Designing a minibinder against a bacterial SnoaL-like protein

The target is a SnoaL-like domain-containing protein from bacteria.

Target sequence: MDGTHEGIVQAFRSRGFRPVYETSAITILTHPDHPGVEVRVGTVYVVIERDGREIYRIHHDRFDMAEALRRLGDPTTSPSSGTAESGEYT

Starting minibinder sequence: MVIIGPNEIIVESGGETLTLNKKDIKLIVYFLYKRVDKMSEKELFKAFVRLMKDAKDYAGFSEKFLYAVFKVLLKIAKKLKKEGKLLQ

This is the structural model for those sequences.
């Protein structure tokens, strides 16, 4: 989809993220329920940061909203015992 | 060479040129502003380079050139931080 940047931004907006800065190339979004989190959607990568630390960076072609949301629920993306396969059905 | 205007910043160095419009400046200055008190300048420059690579429009510039761009915008962000303002 040639509108991948815009589509990803809309996917985050539909989940309550709001743009705080946007250019033709990069949009930064925040959400009141995720303090310290910034989502940055460029034209190449989607990046999620928490308190200035990058917790997720993925090329647009491999972007998966479910994975992004999972990382937002785990601020360190810890590989702890709780990561015992989330893809049990796939 | 650096030209700083009310609506744009133009950086030219070593045969590379970048023009940043008002929205670009606001976004990048915001990015730097939030981080200037949290990391060293070296670490912040690395974060800036990653930001610029998030968009294909900025992916082709040399690191030396990006450092020149970075220093201009960092100066603006530091000034805003001292004045207690985010952006105009």
């Amino acid at each position: 989809m040639d509108g991948t940047h815009e589509g990803i931004v809309q996917a985050f907006r539909s989940r309550g993220f709001r743009p705080v800065y946007e250019t033709s190339a990069i949009t930064i979004l925040t959400h009141p329920d995720h303090p310290g989190v910034e989502v940055r959607v460029g034209t190449v990568y989607v990046v999620i940061e928490r308190d200035g630390r990058e917790i997720y960076r993925i090329h647009h072609d491999r972007f998966d909203m479910a994975e992004a949301l999972r990382r937002l629920g785990d601020p360190t993306t810890s590989p702890s015992s709780g990561t015992a396969e989330s893809g049990e059905y796939t | 060479m650096v030209i700083i205007g009310p609506n744009e910043i133009i950086v030219e160095s070593g045969g590379e040129t970048l023009t940043l419009n008002k929205k670009d400046i606001k976004l990048i200055v915001y990015f730097l502003y939030k981080r200037v008190d949290k990391m060293s300048e070296k670490e912040l420059f690395k974060a800036f380079v990653r930001l610029m690579k998030d968009a294909k429009d900025y992916a082709g510039f040399s690191e030396k050139f990006l450092y020149a761009v970075f220093k201009v915008l960092l100066k603006i962000a530091k000034k805003l931080k001292k004045e207690g303002k985010l952006l105009q």

All structures and changes in binding described here are computer predictions, not laboratory measurements.

The first candidate carries the replacement Lys56Tyr. In the starting design, our initial reference, the binder's Lys56 sits in a loop and hydrogen bonds through its backbone to the target's Thr43. The replacement is expected to hurt badly. The binder no longer has a dependable predicted position on the target. Tyrosine could offer the same backbone bond, so that contact alone does not explain the damage.

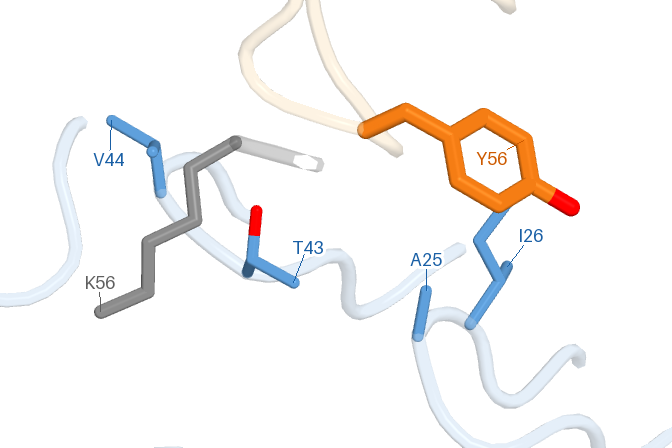
Lys56Tyr, with the old side chain in gray, the new one in orange, and target residues Ala25, Ile26, Thr43 and Val44 in blue. Each close-up shows one of several predicted models, with close polar atoms joined by dashes; the text goes by what most predictions agree on, which may be fewer bonds.

Next is Tyr30Phe, in the binder's first helix, where the tyrosine rests against target residues Tyr21, Ile28 and Glu38 and hydrogen bonds to Glu38. This is expected to hurt, so Tyr30 stays. Phenylalanine keeps only the Tyr21 contact. The hydroxyl it lacks probably both supplies the hydrogen bond and holds the ring against Ile28.

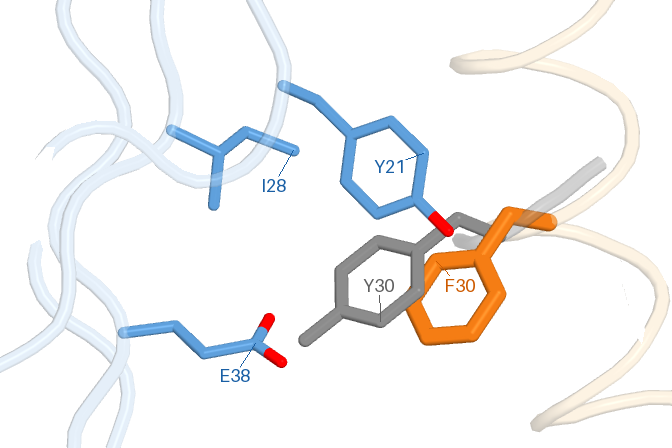
Tyr30Phe beside the target's Tyr21, Ile28 and Glu38.

Lys53Arg changes a residue in the binder's second helix that only grazes the target's Val44, Tyr45 and Arg57. Predicted binding is about the same, and the reference stands. Arginine also just brushes Val44 and Tyr45, suggesting that neither side chain contributes much.

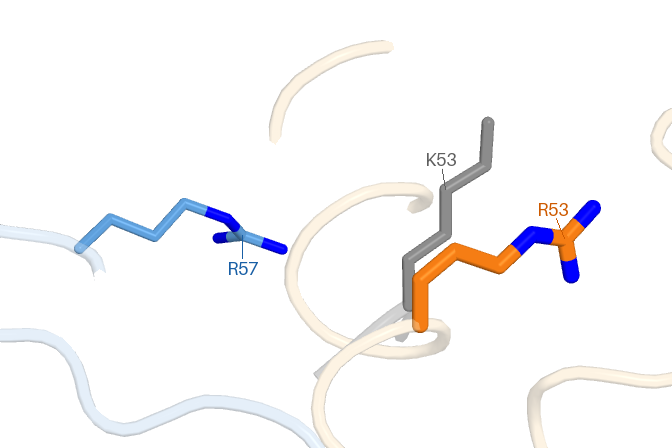
Lys53Arg with the target's Arg57.

In the first helix, Lys26Arg replaces a lysine that lies against the target's Tyr21. It is expected to make little difference and is not kept. Arginine meets the same ring, and either long, positive side chain seems able to cover it.

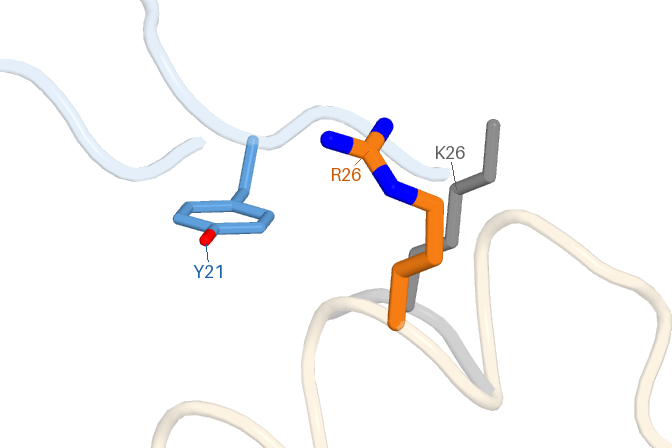
Lys26Arg next to the target's Tyr21.

The binder's Leu51, in the second helix, contacts Ile26 and Arg40 on the target's strands. Replacing it, as Leu51Val, is expected to hurt. Valine still touches Arg40 but loses Ile26. It may be too short to fill this space, and its branching close to the backbone also suits a helix less well. Leucine stays.

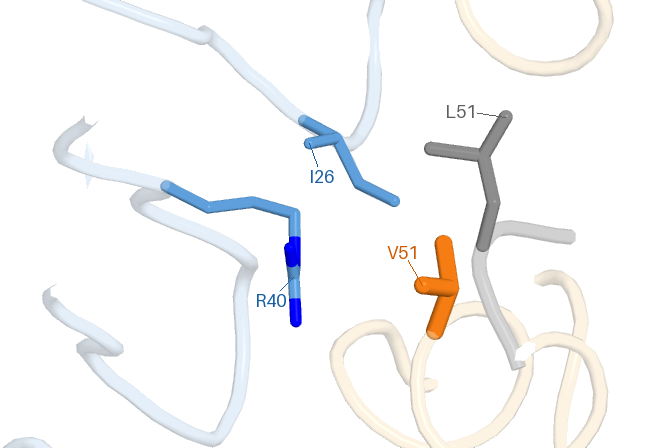
Leu51Val with target residues Ile26 and Arg40.

Asp54Glu lengthens an acidic side chain at the end of the binder's second helix. The aspartate forms salt bridges with the target's Arg40 and Arg57, while its backbone hydrogen bonds to the backbones of Thr43 and Val44. This replacement is expected to help, and the candidate becomes the reference. Glutamate preserves those interactions, adds a backbone bond to the target's Tyr45, and nestles against Tyr45 and Val47. Its extra methylene likely lets it lie along that surface while still reaching both arginines.

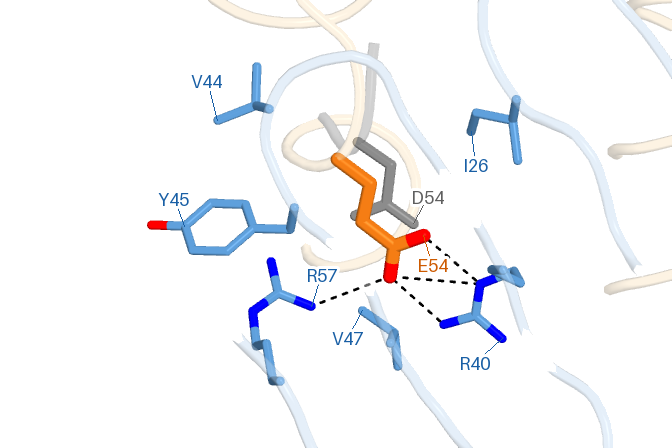
Asp54Glu among the target's Ile26, Arg40, Val44, Tyr45, Val47 and Arg57.

With Glu54 in the binder, the next candidate adds Ala55Asp. This loop alanine sits against the target's Ala25 and Ile26. The change is expected to hurt and is dropped. Aspartate keeps both neighbors and hydrogen bonds to the target's Thr43, and binder Lys23 gains contact with target Thr23. However, the binder's Leu51 loses Ile26, its Glu54 loses the backbone bond to Tyr45, and its Tyr58 loses Ala25. A larger, charged group on this nonpolar patch probably disturbs more than its new bond repays.

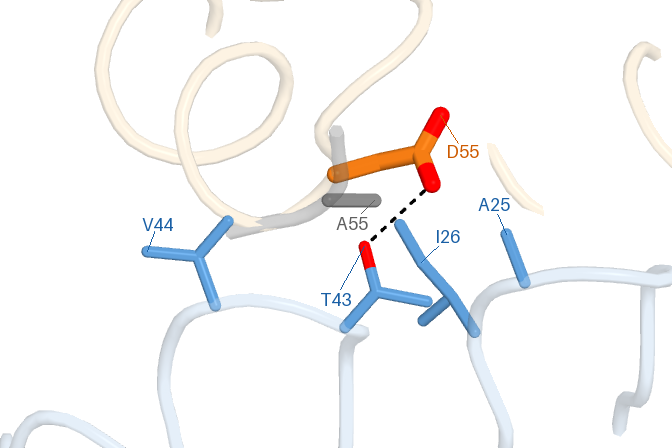
Ala55Asp near target residues Ala25, Ile26, Thr43 and Val44.

Leu27Glu alters a first-helix leucine surrounded by the target's Tyr21, Thr23, Ile26 and Ile28. It is expected to hurt severely, so the reference holds. No reliable bound arrangement emerges, leaving no new contacts to inspect. A likely cause is the cost of stripping water from a carboxylate to bury it among mostly hydrophobic neighbors.

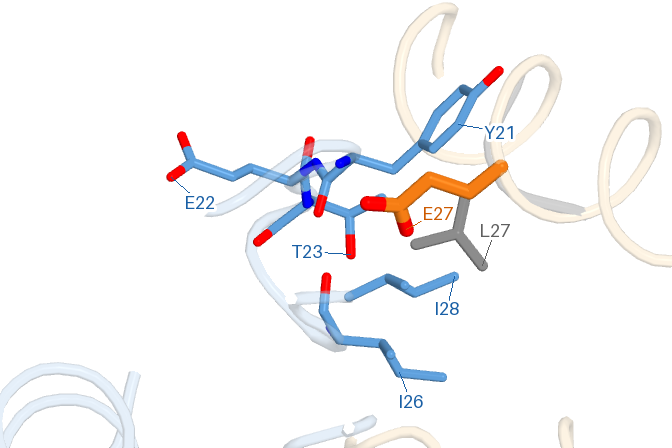
Leu27Glu laid onto the reference pose, with the target's Tyr21, Glu22, Thr23, Ile26 and Ile28.

Near the binder's C terminus, Leu86His changes a loop residue with no consistent target contact. This is expected neither to help nor to hurt, and leucine remains. Histidine finds no lasting partner either, which probably explains the indifference.

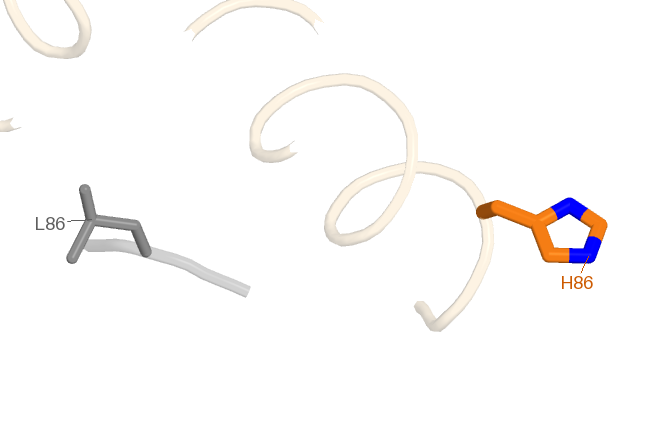
Leu86His, with the old binder laid onto the new pose and no target residue near enough to draw.

Tyr58Asn removes a binder loop ring that leans on the target's Ala25 and Ile26. Little change in binding is expected, and the reference keeps its tyrosine. Asparagine makes no stable contact. The binder's Leu51 also loses Ile26, its Ala55 loses Ala25, and its Glu54 loses the backbone bond to Tyr45. The contacts do not explain why this is tolerated, and they caution against blaming the similar losses alone for the Ala55Asp result.

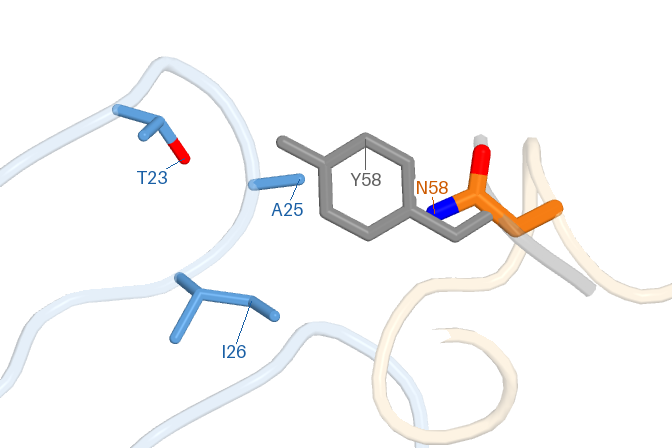
Tyr58Asn alongside the target's Thr23, Ala25 and Ile26.

Leu27Phe returns to the binder leucine nestled among the target's Tyr21, Thr23, Ile26 and Ile28. Predicted binding stays level, so it is not adopted. Phenylalanine trades Ile26 for Arg40, and the binder's Tyr30 loses its packing with Tyr21 and Ile28 and its hydrogen bond to Glu38. Meanwhile, binder Lys23 and Asp24 gain hydrogen bonds to target Tyr21 and Ser24, respectively. The gains may roughly offset the losses.

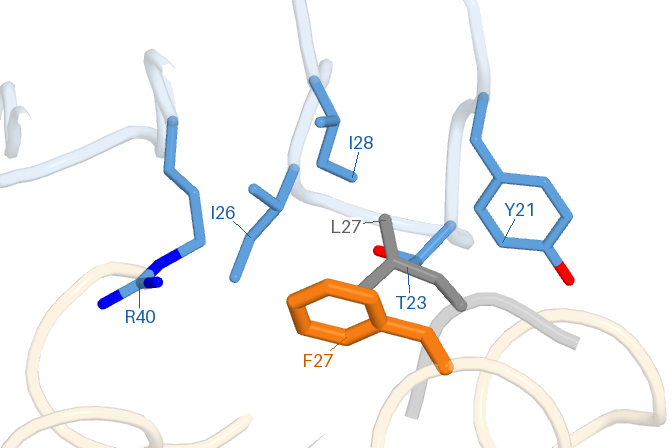
Leu27Phe among target residues Tyr21, Thr23, Ile26, Ile28 and Arg40.

One helical turn along, Phe31Tyr adds a hydroxyl to a binder ring that rests on the target's Arg40. The expected effect is negligible, and phenylalanine stays. Tyrosine makes the same contact without a new hydrogen bond, so the ring appears to be the useful part.

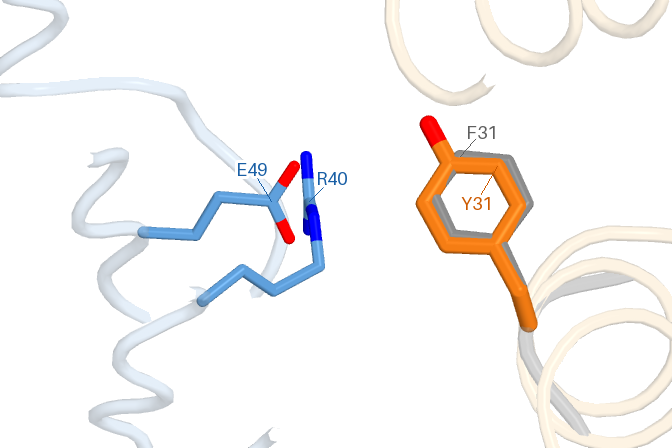
Phe31Tyr with the target's Arg40 and Glu49.

Leu86Phe puts an aromatic ring in the binder's tail, where leucine has no regular partner on the target. Binding is expected to be much the same, leaving the reference in place. Phenylalanine skims the target's Tyr21, apparently too lightly to matter.

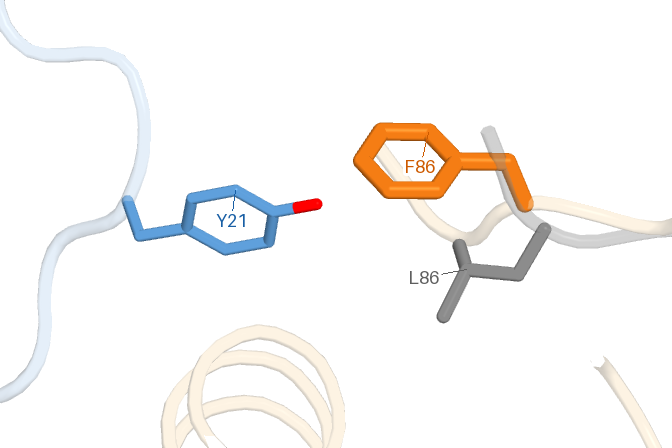
Leu86Phe and the target's Tyr21.

Asp24Glu extends a first-helix residue that only just reaches Thr23, in a target loop. The replacement is expected to help, and it joins Glu54 in a new reference. Glutamate now settles against Thr23. Since the charge is unchanged and no salt bridge appears, the benefit probably comes from extra reach.

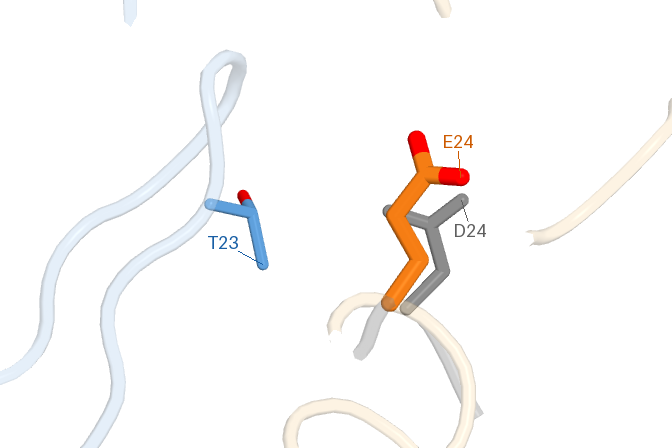
Asp24Glu beside the target's Thr23.

The next candidate carries Leu27Trp, again replacing the leucine that contacts the target's Tyr21, Thr23, Ile26 and Ile28. This is expected to hurt a great deal and is discarded. Tryptophan keeps those neighbors except Thr23, and the binder's Tyr30 loses the same interactions it lost with Leu27Phe. This time no compensating bonds appear. The larger ring may crowd the site beyond what it can absorb, though the two aromatic candidates also differ at binder position 24.

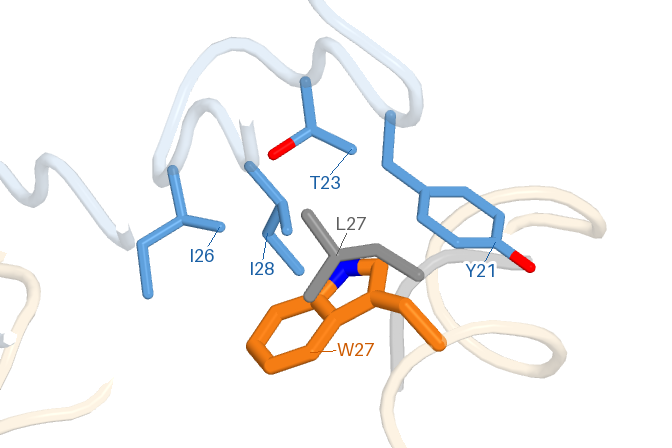
Leu27Trp with target residues Tyr21, Thr23, Ile26 and Ile28.

Glu54Met removes the charge from the binder glutamate that pairs with the target's Arg40 and Arg57 and lies along Tyr45 and Val47. It is expected to hurt, so glutamate stays. Methionine retains the backbone bonds and touches the target's Arg40, Val41, Gly42, Tyr45 and Val47, but cannot form salt bridges. Elsewhere, binder Arg35 gains a salt bridge to target Glu38, while binder Leu51 loses Arg40. Broader packing seems unable to replace a negative charge between these arginines.

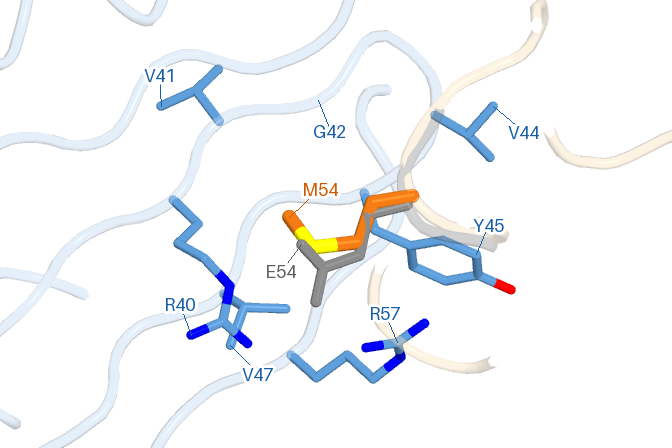
Glu54Met among the target's Arg40, Val41, Gly42, Val44, Tyr45, Val47 and Arg57.

Gln88Leu changes the binder's C-terminal residue, which has no persistent contact with the target. No real change is expected, and the reference is retained. Leucine likewise stays unengaged, presumably because the tip of the chain lies outside the interface.

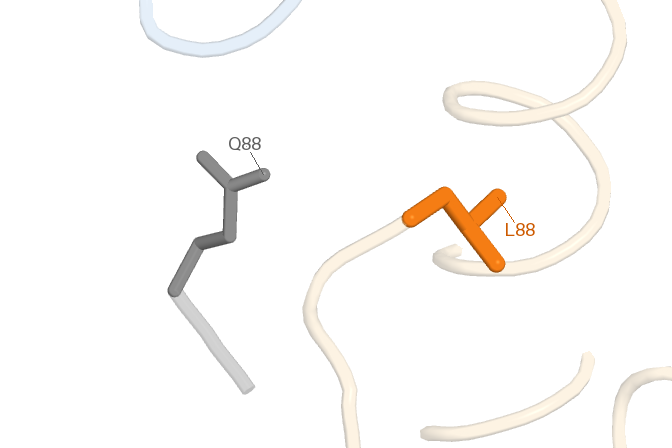
Gln88Leu, with the old binder laid onto the new pose and no target residue within drawing range.

Leu51Phe enlarges the second-helix residue that meets the target's Ile26 and Arg40. The candidate is expected to bind about as well as the reference and is not carried forward. Phenylalanine holds both contacts, although the binder's Tyr58 loses Ile26. Together with the valine result, this suggests that the position needs at least leucine's reach but gains nothing from more bulk.

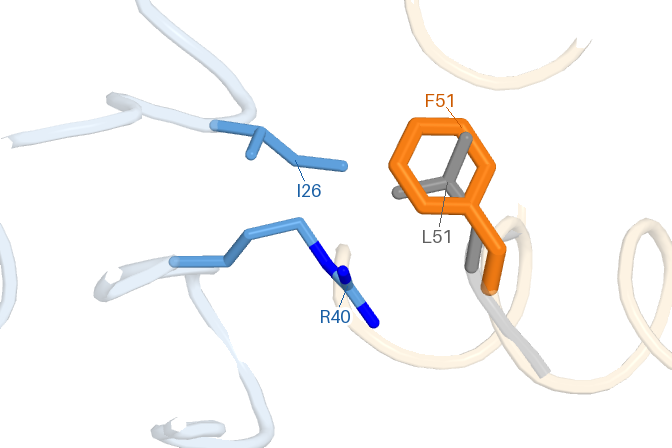
Leu51Phe next to target residues Ile26 and Arg40.

Arg35Asp reverses a charge in the binder's first helix. The arginine forms a salt bridge with the target's Glu49 but also sits near its positively charged Arg40. The reversal is expected to hurt greatly, and arginine stays. The binder can no longer be placed on the target with any certainty. Aspartate probably forfeits the salt bridge and repels Glu49, outweighing any attraction to Arg40.

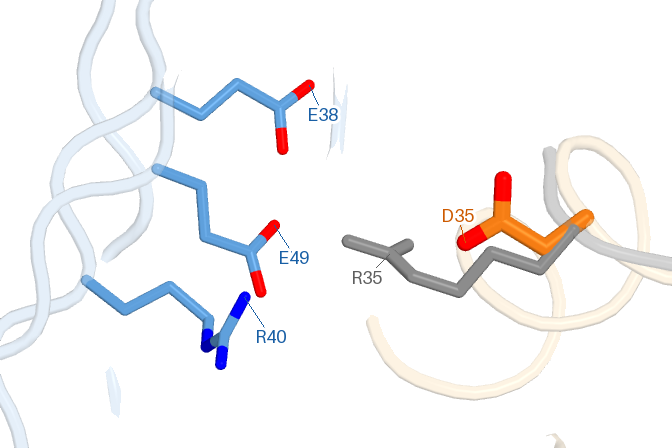
Arg35Asp laid onto the reference pose, with the target's Glu38, Arg40 and Glu49.

The best design overall combines Asp24Glu and Asp54Glu. It is predicted to bind far better than the starting design, and its interface is modelled with confidence.

Final minibinder sequence: MVIIGPNEIIVESGGETLTLNKKEIKLIVYFLYKRVDKMSEKELFKAFVRLMKEAKDYAGFSEKFLYAVFKVLLKIAKKLKKEGKLLQ

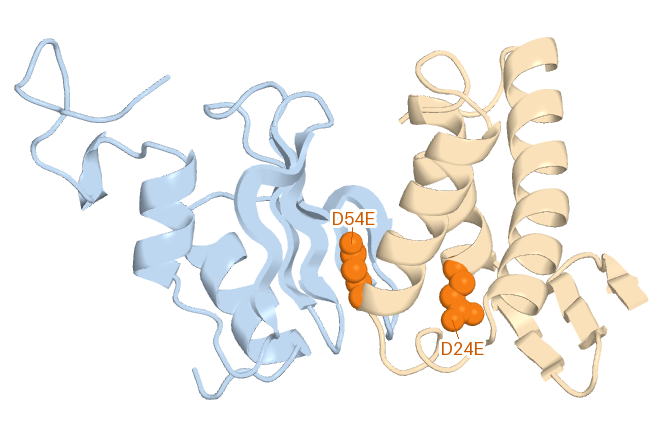
The whole final complex, with the target in pale blue, the binder in pale orange, and the binder's Glu24 and Glu54 side chains as orange spheres.

For this target, the predictions favor a binder that covers the hydrophobic patch of Tyr21, Ile26 and Ile28 with well-fitted side chains. Binder position 27 suits leucine and tolerates phenylalanine. Position 30 prefers tyrosine, whose hydroxyl can reach the target's Glu38, and position 51 takes leucine or phenylalanine. Nearby, glutamate at binder position 24 reaches the target's Thr23 better than aspartate does.

Around that patch, the predictions favor complementary charges with enough length. The binder's Glu54 pairs with the target's Arg40 and Arg57 while lying against Tyr45 and Val47, and the binder's Arg35 pairs with the target's Glu49. Binder Lys34 and Arg50 also form salt bridges, to the target's Glu38 and its own Glu54, though neither was varied. In the binder loop, Ala55 and Lys56 are best retained, while the replacements tried at 26, 31, 53, 58, 86 and 88 make little predicted difference.

The choices to avoid in the binder, according to these predictions, are an acidic residue at 27, 35 or 55, tryptophan at 27, tyrosine at 56, a short valine at 51, and losing either the hydroxyl at 30 or the negative charge at 54.